# Residue swaps in an antibody Fv against a flavin reductase family protein

Target, a flavin reductase family protein from Burkholderiales: MTLKNNQTFRDALSAFPSGVTIVSTTDEAGRHWGFTASSFSSVSMDPPLVLVCIANKADSHAAFVTAQRYAINILSQDQKDIAMHFARKGVDKFAPHGFRYGTEDNPHPPVLPGSMASLVCVARDVHEAGDHTVLIGEIQEVELCEATPLVYYNRGFRNLELETEDSLS

Starting Fv, with heavy (HC) and light (LC) chains each numbered sequentially: VH: EVQLQQSGPELVKPGASVKISCKASGYTSTKYIMHWVKQSHGKSLEWVGYTLPLADTTGYNQKFKSKATLTLDNSSRTAYMELRSLTSEDSAVYYCVRQKIPNYDEPYIYWGQGTTLTVSS VL: DIKMTQSPSSMYASLGERVTITCKASQGISGFLSWFQQKPGKSPKTLIYRANKLDDGVPSRFSGSGSGQDYSLTISSLEYEDMGIYYCLQDFYPRLTFGAGTKLELK

Backbone model:
Amino acid sequence: MTLKNNQTFRDALSAFPSGVTIVSTTDEAGRHWGFTASSFSSVSMDPPLVLVCIANKADSHAAFVTAQRYAINILSQDQKDIAMHFARKGVDKFAPHGFRYGTEDNPHPPVLPGSMASLVCVARDVHEAGDHTVLIGEIQEVELCEATPLVYYNRGFRNLELETEDSLS
Amino acid sequence: EVQLQQSGPELVKPGASVKISCKASGYTSTKYIMHWVKQSHGKSLEWVGYTLPLADTTGYNQKFKSKATLTLDNSSRTAYMELRSLTSEDSAVYYCVRQKIPNYDEPYIYWGQGTTLTVSS
Amino acid sequence: DIKMTQSPSSMYASLGERVTITCKASQGISGFLSWFQQKPGKSPKTLIYRANKLDDGVPSRFSGSGSGQDYSLTISSLEYEDMGIYYCLQDFYPRLTFGAGTKLELK
């Protein structure tokens, strides 16, 4: 492959605007894991399935492929700094950000307050796909927050201005 | 259907090492955790650790971290547990336990037949 | 570690009797609990997975129930072949933990 062809593929993929998520879980030692992903998609309505992709090289890969449950936090514009933080290797990702973890009687994966939506999922399947693993989850619980979404487009975070319903009719 | 075939019983002297195998048949996926479990005196069950082929990792119960080494040969679908510096307290039946991942709607826990280890002078 | 407290440790029951065994987790485990049976000198056999689902080939007289921290295994009508030791196990995390077992003996 030439440098020219590699850049063309990257340019094509970067043309697709997406939302941004933080995917989060807790391992057997009580350690929290998370990664930033733009690879979120709905898969099915019945059952309610979603997918997200994790890099095989991610430090959290083992935690996520063995997790029974994880949360997908769909980020708002106000959470750009958290998104960048979770995209980095080797940093303490959870300490300063106010995640909720549930109670001893009803624990759940880390949930990020202020997200557009937080989806608590049970793991349904994993599929190896080149240098990534596709995580398919079934939504069990949903928390919604009124906010404006964080957008990822052309290798950068973008703000989205929503039209009012009256302007669309 | 998954079937787990463990290596046969072992009679060994104190201070020796032993390597117990667990071979899977019928199910060819790498989407599983292979656990090892120690059963002492016919009742007490303790988790030793696991191997995870999908992420090429192992995890250990801290109690067994200096005693056991868990390995996996993906090509032969065989998991191994080596126990070292054996004492009479290591005498037990050891099970491999295969857990499918992820699996929500179907049976996912399968037990091997067990390997009896006797450590005796 | 999630501690699994199983009771009773042993019991006697008659053929045809309804038998219930309980298991309490030290935290919520969201139904990630299995029940298995072990007969003397034999390997374990899974009966129930995900708290309430029958494993393949398990008679319908076995059932599981519970949520959160509290789980039960019920045998609706005890048969001779049901003698043995019953265990719960949680797999909420990859680190498995087990109940201490319930020895079921016929009167």

All structures, and all judgments of whether binding rose, fell or held, were computed rather than measured.

## Trial 1

Swapping L to N at HC position 54, P to F at HC position 102 and F to S at LC position 32 sharply lowered predicted affinity relative to the starting design, which remained the reference. HC L54 had rested against target V65 and E128, HC P102 along target strand residues A123 to V126, and LC F32 against target Q68 and V122. The variant could not be placed reliably, and no single swap could be blamed.

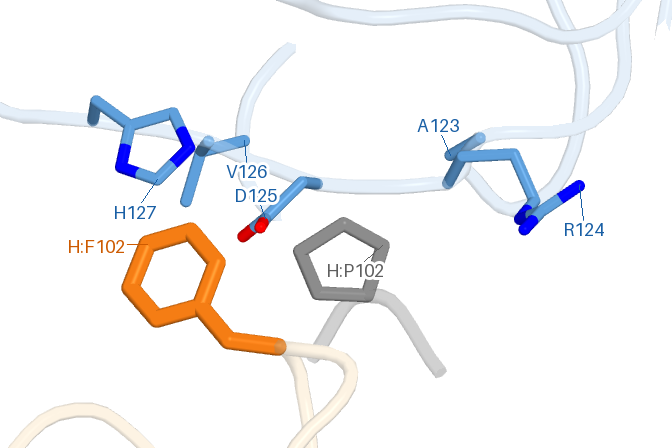
P to F at HC position 102, laid onto the earlier pose, with the old side chain gray, the new one orange and target A123 to H127 blue. Dashes in these pictures mark polar contacts in a single prediction; a bond that most other predictions lack is treated as absent in the text.

## Trial 2

Swapping Y to F at HC position 50 was predicted to leave binding about the same, and the reference was kept. Neither residue engaged the target consistently, suggesting that the hydroxyl was dispensable. Elsewhere, HC L54 reached target V126 and HC N103 hydrogen-bonded to target Q68, without evident benefit.

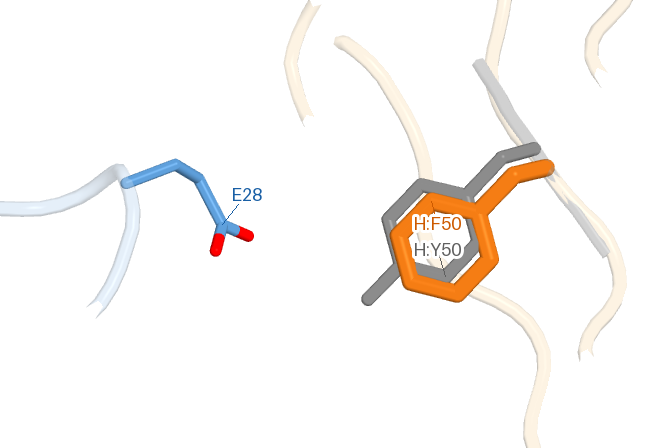
Y to F at HC position 50, with target E28.

## Trial 3

The binding prediction for A to L at HC position 55 was a large loss. The alanine had sat against A62 in a target helix, whereas the leucine variant had no dependable bound model. This spot probably had room for a methyl group but not a bulky, branched side chain.

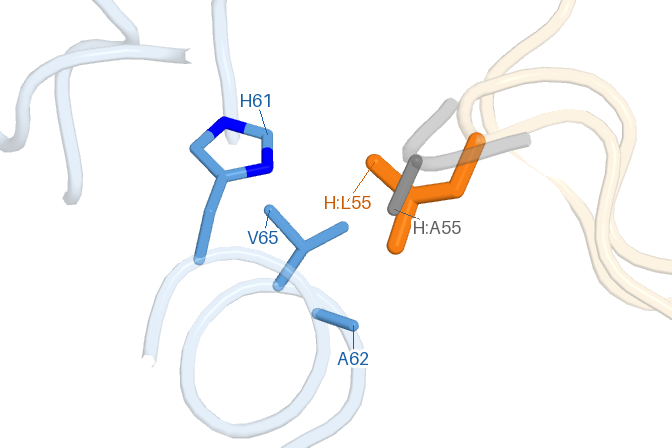
A to L at HC position 55, with target H61, A62 and V65.

## Trial 4

As a result of L to P at HC position 54, predicted affinity fell steeply. Leucine had lain against target V65 and E128, and the proline variant's placement was uncertain. Proline has less reach and restricts the backbone, so it may have both removed packing and distorted CDR-H2.

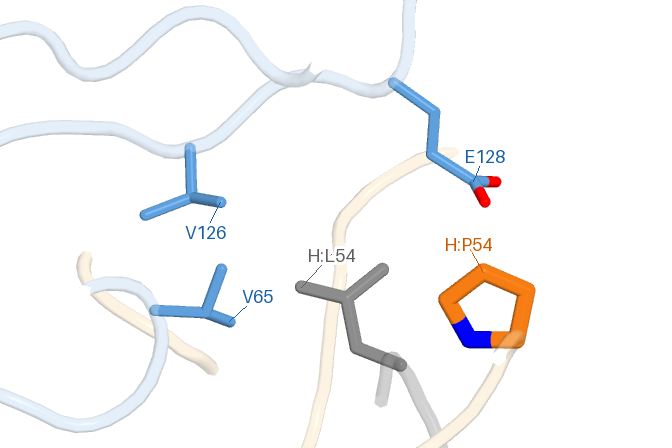
L to P at HC position 54, with target V65, V126 and E128.

## Trial 5

With S to N at LC position 30, binding was expected to improve, and this variant became the reference. Serine had hydrogen-bonded to target R69. Asparagine kept that bond, leaned against the arginine and added hydrogen bonds to target N106 and the backbone of target P107. Its longer side chain, with an amide that both donates and accepts, apparently bridged the target's strand and neighboring loop.

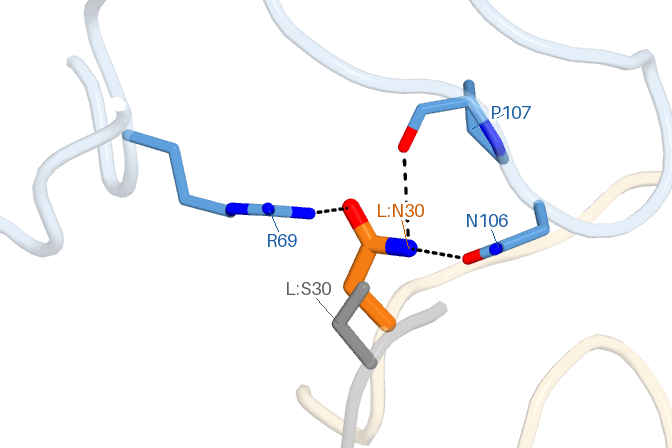
S to N at LC position 30, with target R69, N106 and P107.

## Trial 6

The computed call for I to H at HC position 101, N to D at HC position 103 and N to E at LC position 30 was a large loss of binding. HC I101 had grazed target V65 and V126, HC N103 had hydrogen-bonded to target Q68, and LC N30 had linked target R69, N106 and P107. No reliable complex emerged. Replacing amides with carboxylates may have removed useful hydrogen-bond donors, but the swaps were not separated.

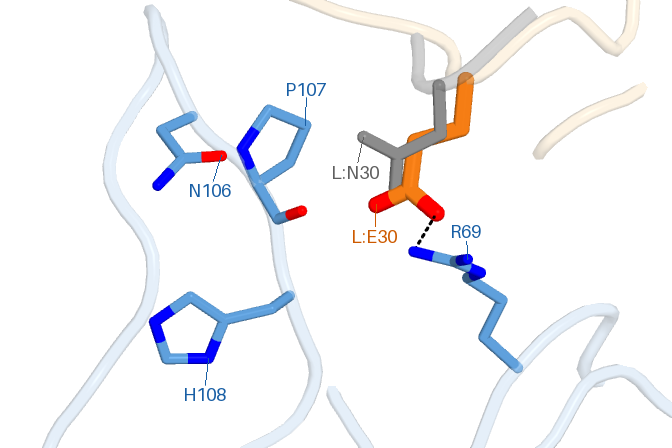
N to E at LC position 30, with target R69, N106, P107 and H108.

## Trial 7

Swapping L to Y at HC position 54 greatly reduced predicted affinity. Leucine had covered target V65, V126 and E128, whereas tyrosine met only E128. HC A55 also parted from target A62, LC F32 left target R69, and LC N30 lost its hydrogen bond to target N106. The larger ring probably fitted poorly beside the valines, disturbing both chains.

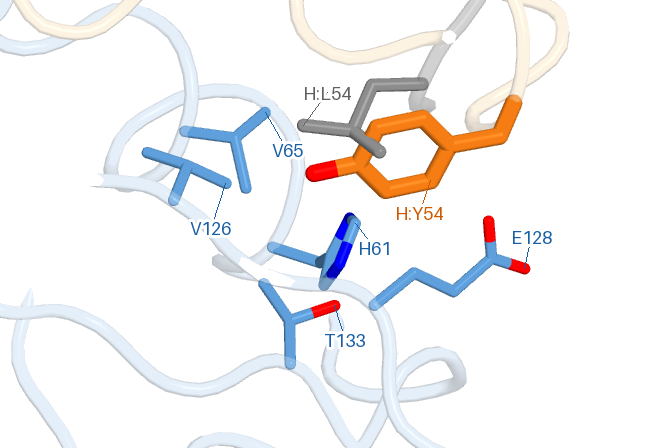
L to Y at HC position 54, with target H61, V65, V126, E128 and T133.

## Trial 8

With I to S at HC position 101, binding was predicted to be severely compromised. Isoleucine had only brushed target V65 and V126, yet the serine variant lacked a trustworthy bound arrangement. Such light contact did not explain so large an effect, although nonpolar bulk may have supported the shape of CDR-H3.

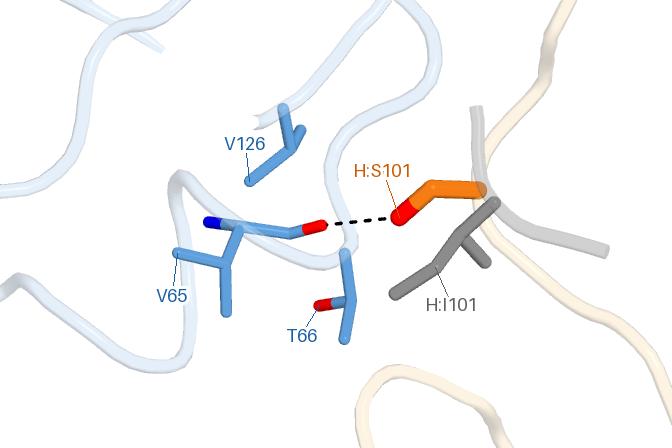
I to S at HC position 101, with target V65, T66 and V126.

## Trial 9

The binding prediction for F to L at LC position 32 was a large loss. Phenylalanine had lain against target Q68 and R69, and the leucine variant could not be positioned with confidence. Hydrophobicity alone seemed insufficient, perhaps because a flat ring offers these long side chains a broader surface.

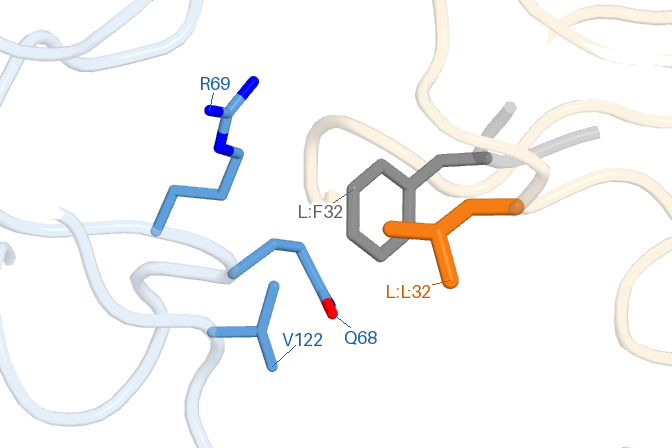
F to L at LC position 32, with target Q68, R69 and V122.

## Trial 10

As a result of F to M at LC position 32, modelled affinity dropped sharply. Methionine retained target Q68 but not R69, and LC N30 lost its hydrogen bond to target N106. Closer contact between LC Q27 and target E104 did not compensate. Like the leucine result, this suggested a preference for an aromatic ring.

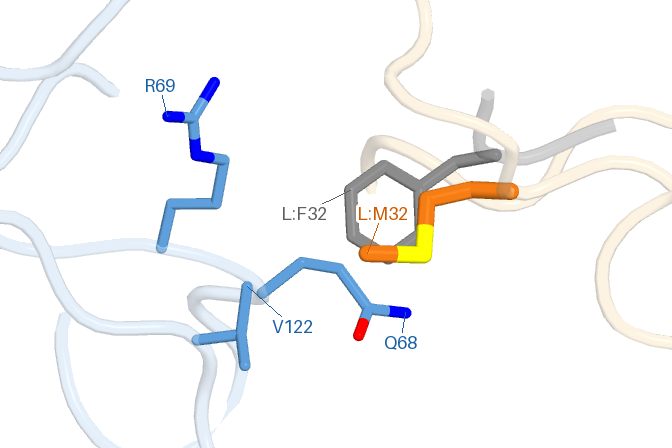
F to M at LC position 32, with target Q68, R69 and V122.

## Trial 11

Swapping Q to R at LC position 27 was predicted to improve binding, and the variant became the reference, with LC N30 retained. Glutamine had scarcely reached target E104, whereas arginine settled against it. LC F92 also gained contact with target Q68 and R69. A long, positive side chain plausibly suited the acidic target loop, although no salt bridge was seen.

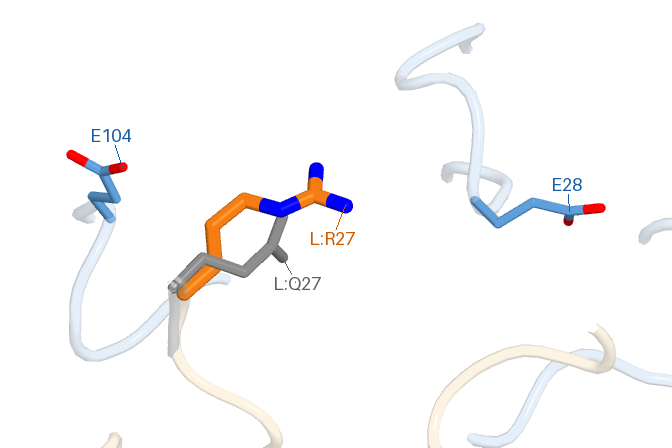
Q to R at LC position 27, with target E28 and E104.

## Trial 12

The computed call for Y to F at HC position 50, Q to R at HC position 99 and I to G at HC position 101 was a large loss of binding. The Fv shifted on the target. HC F50 reached target E28 and A29, while HC R99 turned a faint touch on target Q68 into packing and hydrogen-bonded to the backbone of target T66. HC G101, like isoleucine, made only marginal contact.

Despite other new contacts, HC K31 lost its salt bridge to target D125, HC L54 left target E128, and HC A55 left target A62. Trial 8 made the removal of HC I101 a plausible cause, though it was not isolated here.

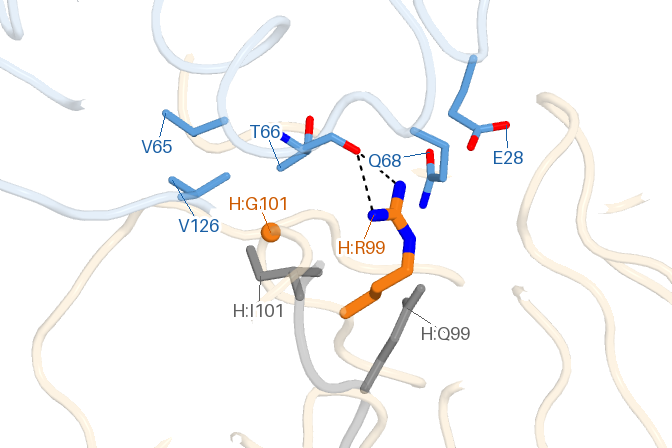
Q to R at HC position 99 and I to G at HC position 101, with target E28, V65, T66, Q68 and V126.

## Trial 13

After K to Y at HC position 31, N to S at HC position 103 and P to D at LC position 94, predicted affinity was far lower. HC Y31 contacted target V126, H127 and the E128 backbone, but gave up lysine's salt bridge to target D125. HC S103 preserved the hydrogen bond to target Q68. LC P94 had rested on target T66, whereas aspartate sat near the like-charged target E28. Poorer charge matching may have outweighed a new salt bridge between LC R95 and target E28.

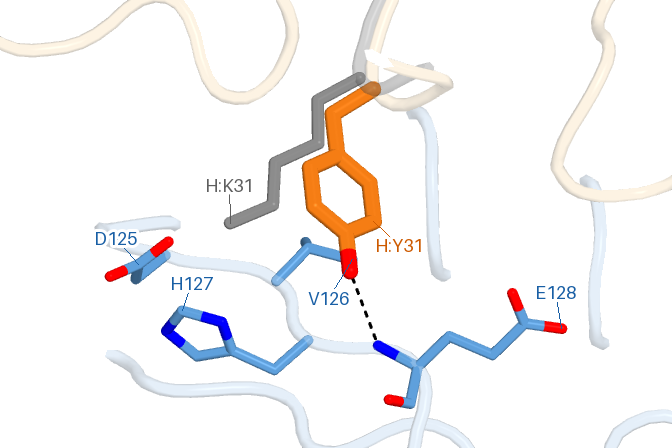
K to Y at HC position 31, with target D125 to E128.

## Trial 14

With L to F at HC position 52, P to S at HC position 102 and F to S at LC position 92, binding was expected to suffer greatly. HC L52 had contacted target A62 and T66, HC P102 target A123 to V126, and LC F92 target Q68 and R69. Modelling gave no convincing complex. Crowding at the helix, a looser CDR-H3 or lost packing could each have contributed.

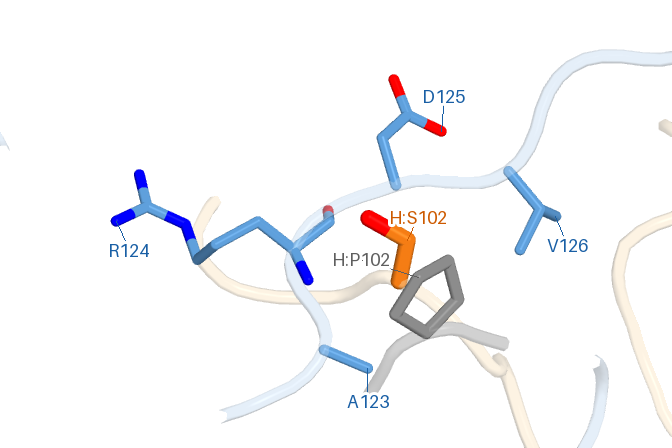
P to S at HC position 102, laid onto the earlier pose, with target A123 to V126.

## Trial 15

The binding prediction for Q to R at HC position 99, K to H at HC position 100 and F to L at LC position 92 was a gain, and all three swaps entered the reference. HC R99 only grazed target Q68, as glutamine had, and neither residue at HC position 100 made lasting contact. LC L92 kept target Q68 but released R69. HC I101 settled onto target V126, while HC Y104 left target V122 and HC D105 lost its salt bridge to target R124. These mixed changes did not readily explain the gain, and no swap could be credited alone.

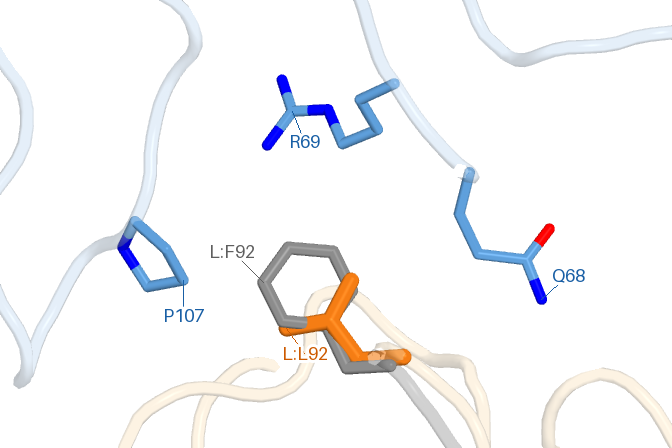
F to L at LC position 92, with target Q68, R69 and P107.

## Trial 16

As a result of G to L at LC position 28, predicted affinity declined, and the reference stood. Glycine's main-chain hydrogen bond with the backbone of target E104 gave way to leucine contact with target P107. LC N30 lost its hydrogen bond to target R69, and LC F32 its packing there. HC P102 replaced HC I101 against target V126, and HC D105 regained its salt bridge. Glycine probably allowed a close approach of CDR-L1 that leucine hindered.

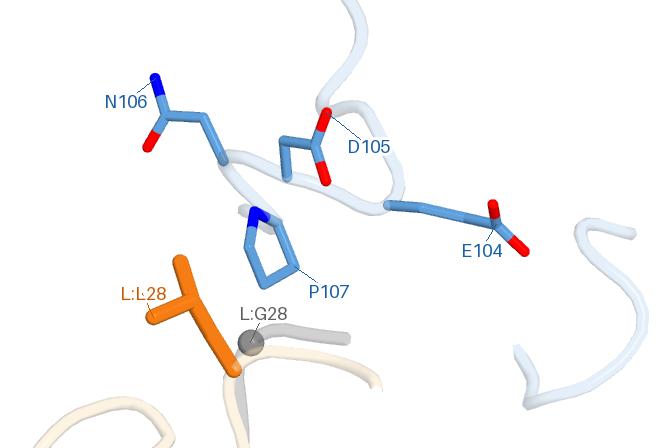
G to L at LC position 28, with target E104 to P107.

## Final design and target preferences

The best design came from trial 15 and was predicted to bind far better than the start. Its new residues were HC R99 and H100 and LC R27, N30 and L92.

Final sequence: VH: EVQLQQSGPELVKPGASVKISCKASGYTSTKYIMHWVKQSHGKSLEWVGYTLPLADTTGYNQKFKSKATLTLDNSSRTAYMELRSLTSEDSAVYYCVRRHIPNYDEPYIYWGQGTTLTVSS VL: DIKMTQSPSSMYASLGERVTITCKASRGINGFLSWFQQKPGKSPKTLIYRANKLDDGVPSRFSGSGSGQDYSLTISSLEYEDMGIYYCLQDLYPRLTFGAGTKLELK

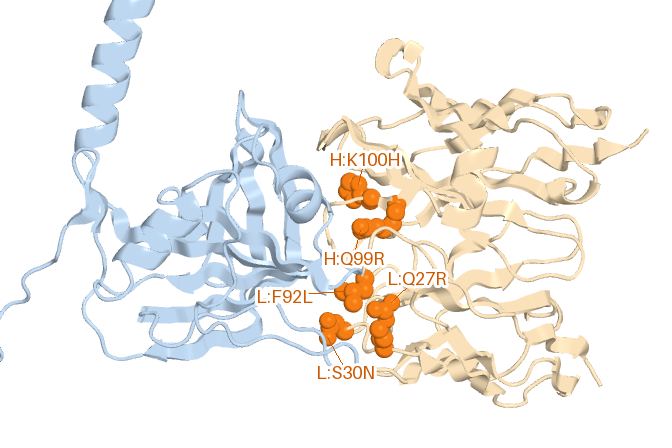
The final complex, with the target pale blue, the binder pale orange and side chains that differ from the start as orange spheres.

In CDR-L1, the predictions favored a long, positive LC R27 and a small LC G28 beside target E104, an amide at LC N30 facing target R69, and aromatic LC F32 across target Q68 and R69. LC D91 to R95 extended the interface over target D27, E28, T66 and Q68.

On the HC, they favored closely sized nonpolar side chains: L54 against target V65, V126 and E128, small A55 against target A62, and I101 beside target V126. Positive HC K31 paired with target D125, HC L52 and P102 supplied packing, and polar HC N103 bonded to target Q68, but these positions were varied only in combinations. HC R99, HC H100 and LC L92 were likewise supported only as a set.

The predictions argued against added bulk at HC 55 or LC 28, proline or tyrosine at HC 54, a small side chain at HC 101, and loss of the ring at LC 32. More tentatively, they disfavored giving up the salt bridge to target D125 or adding an acid beside target E28.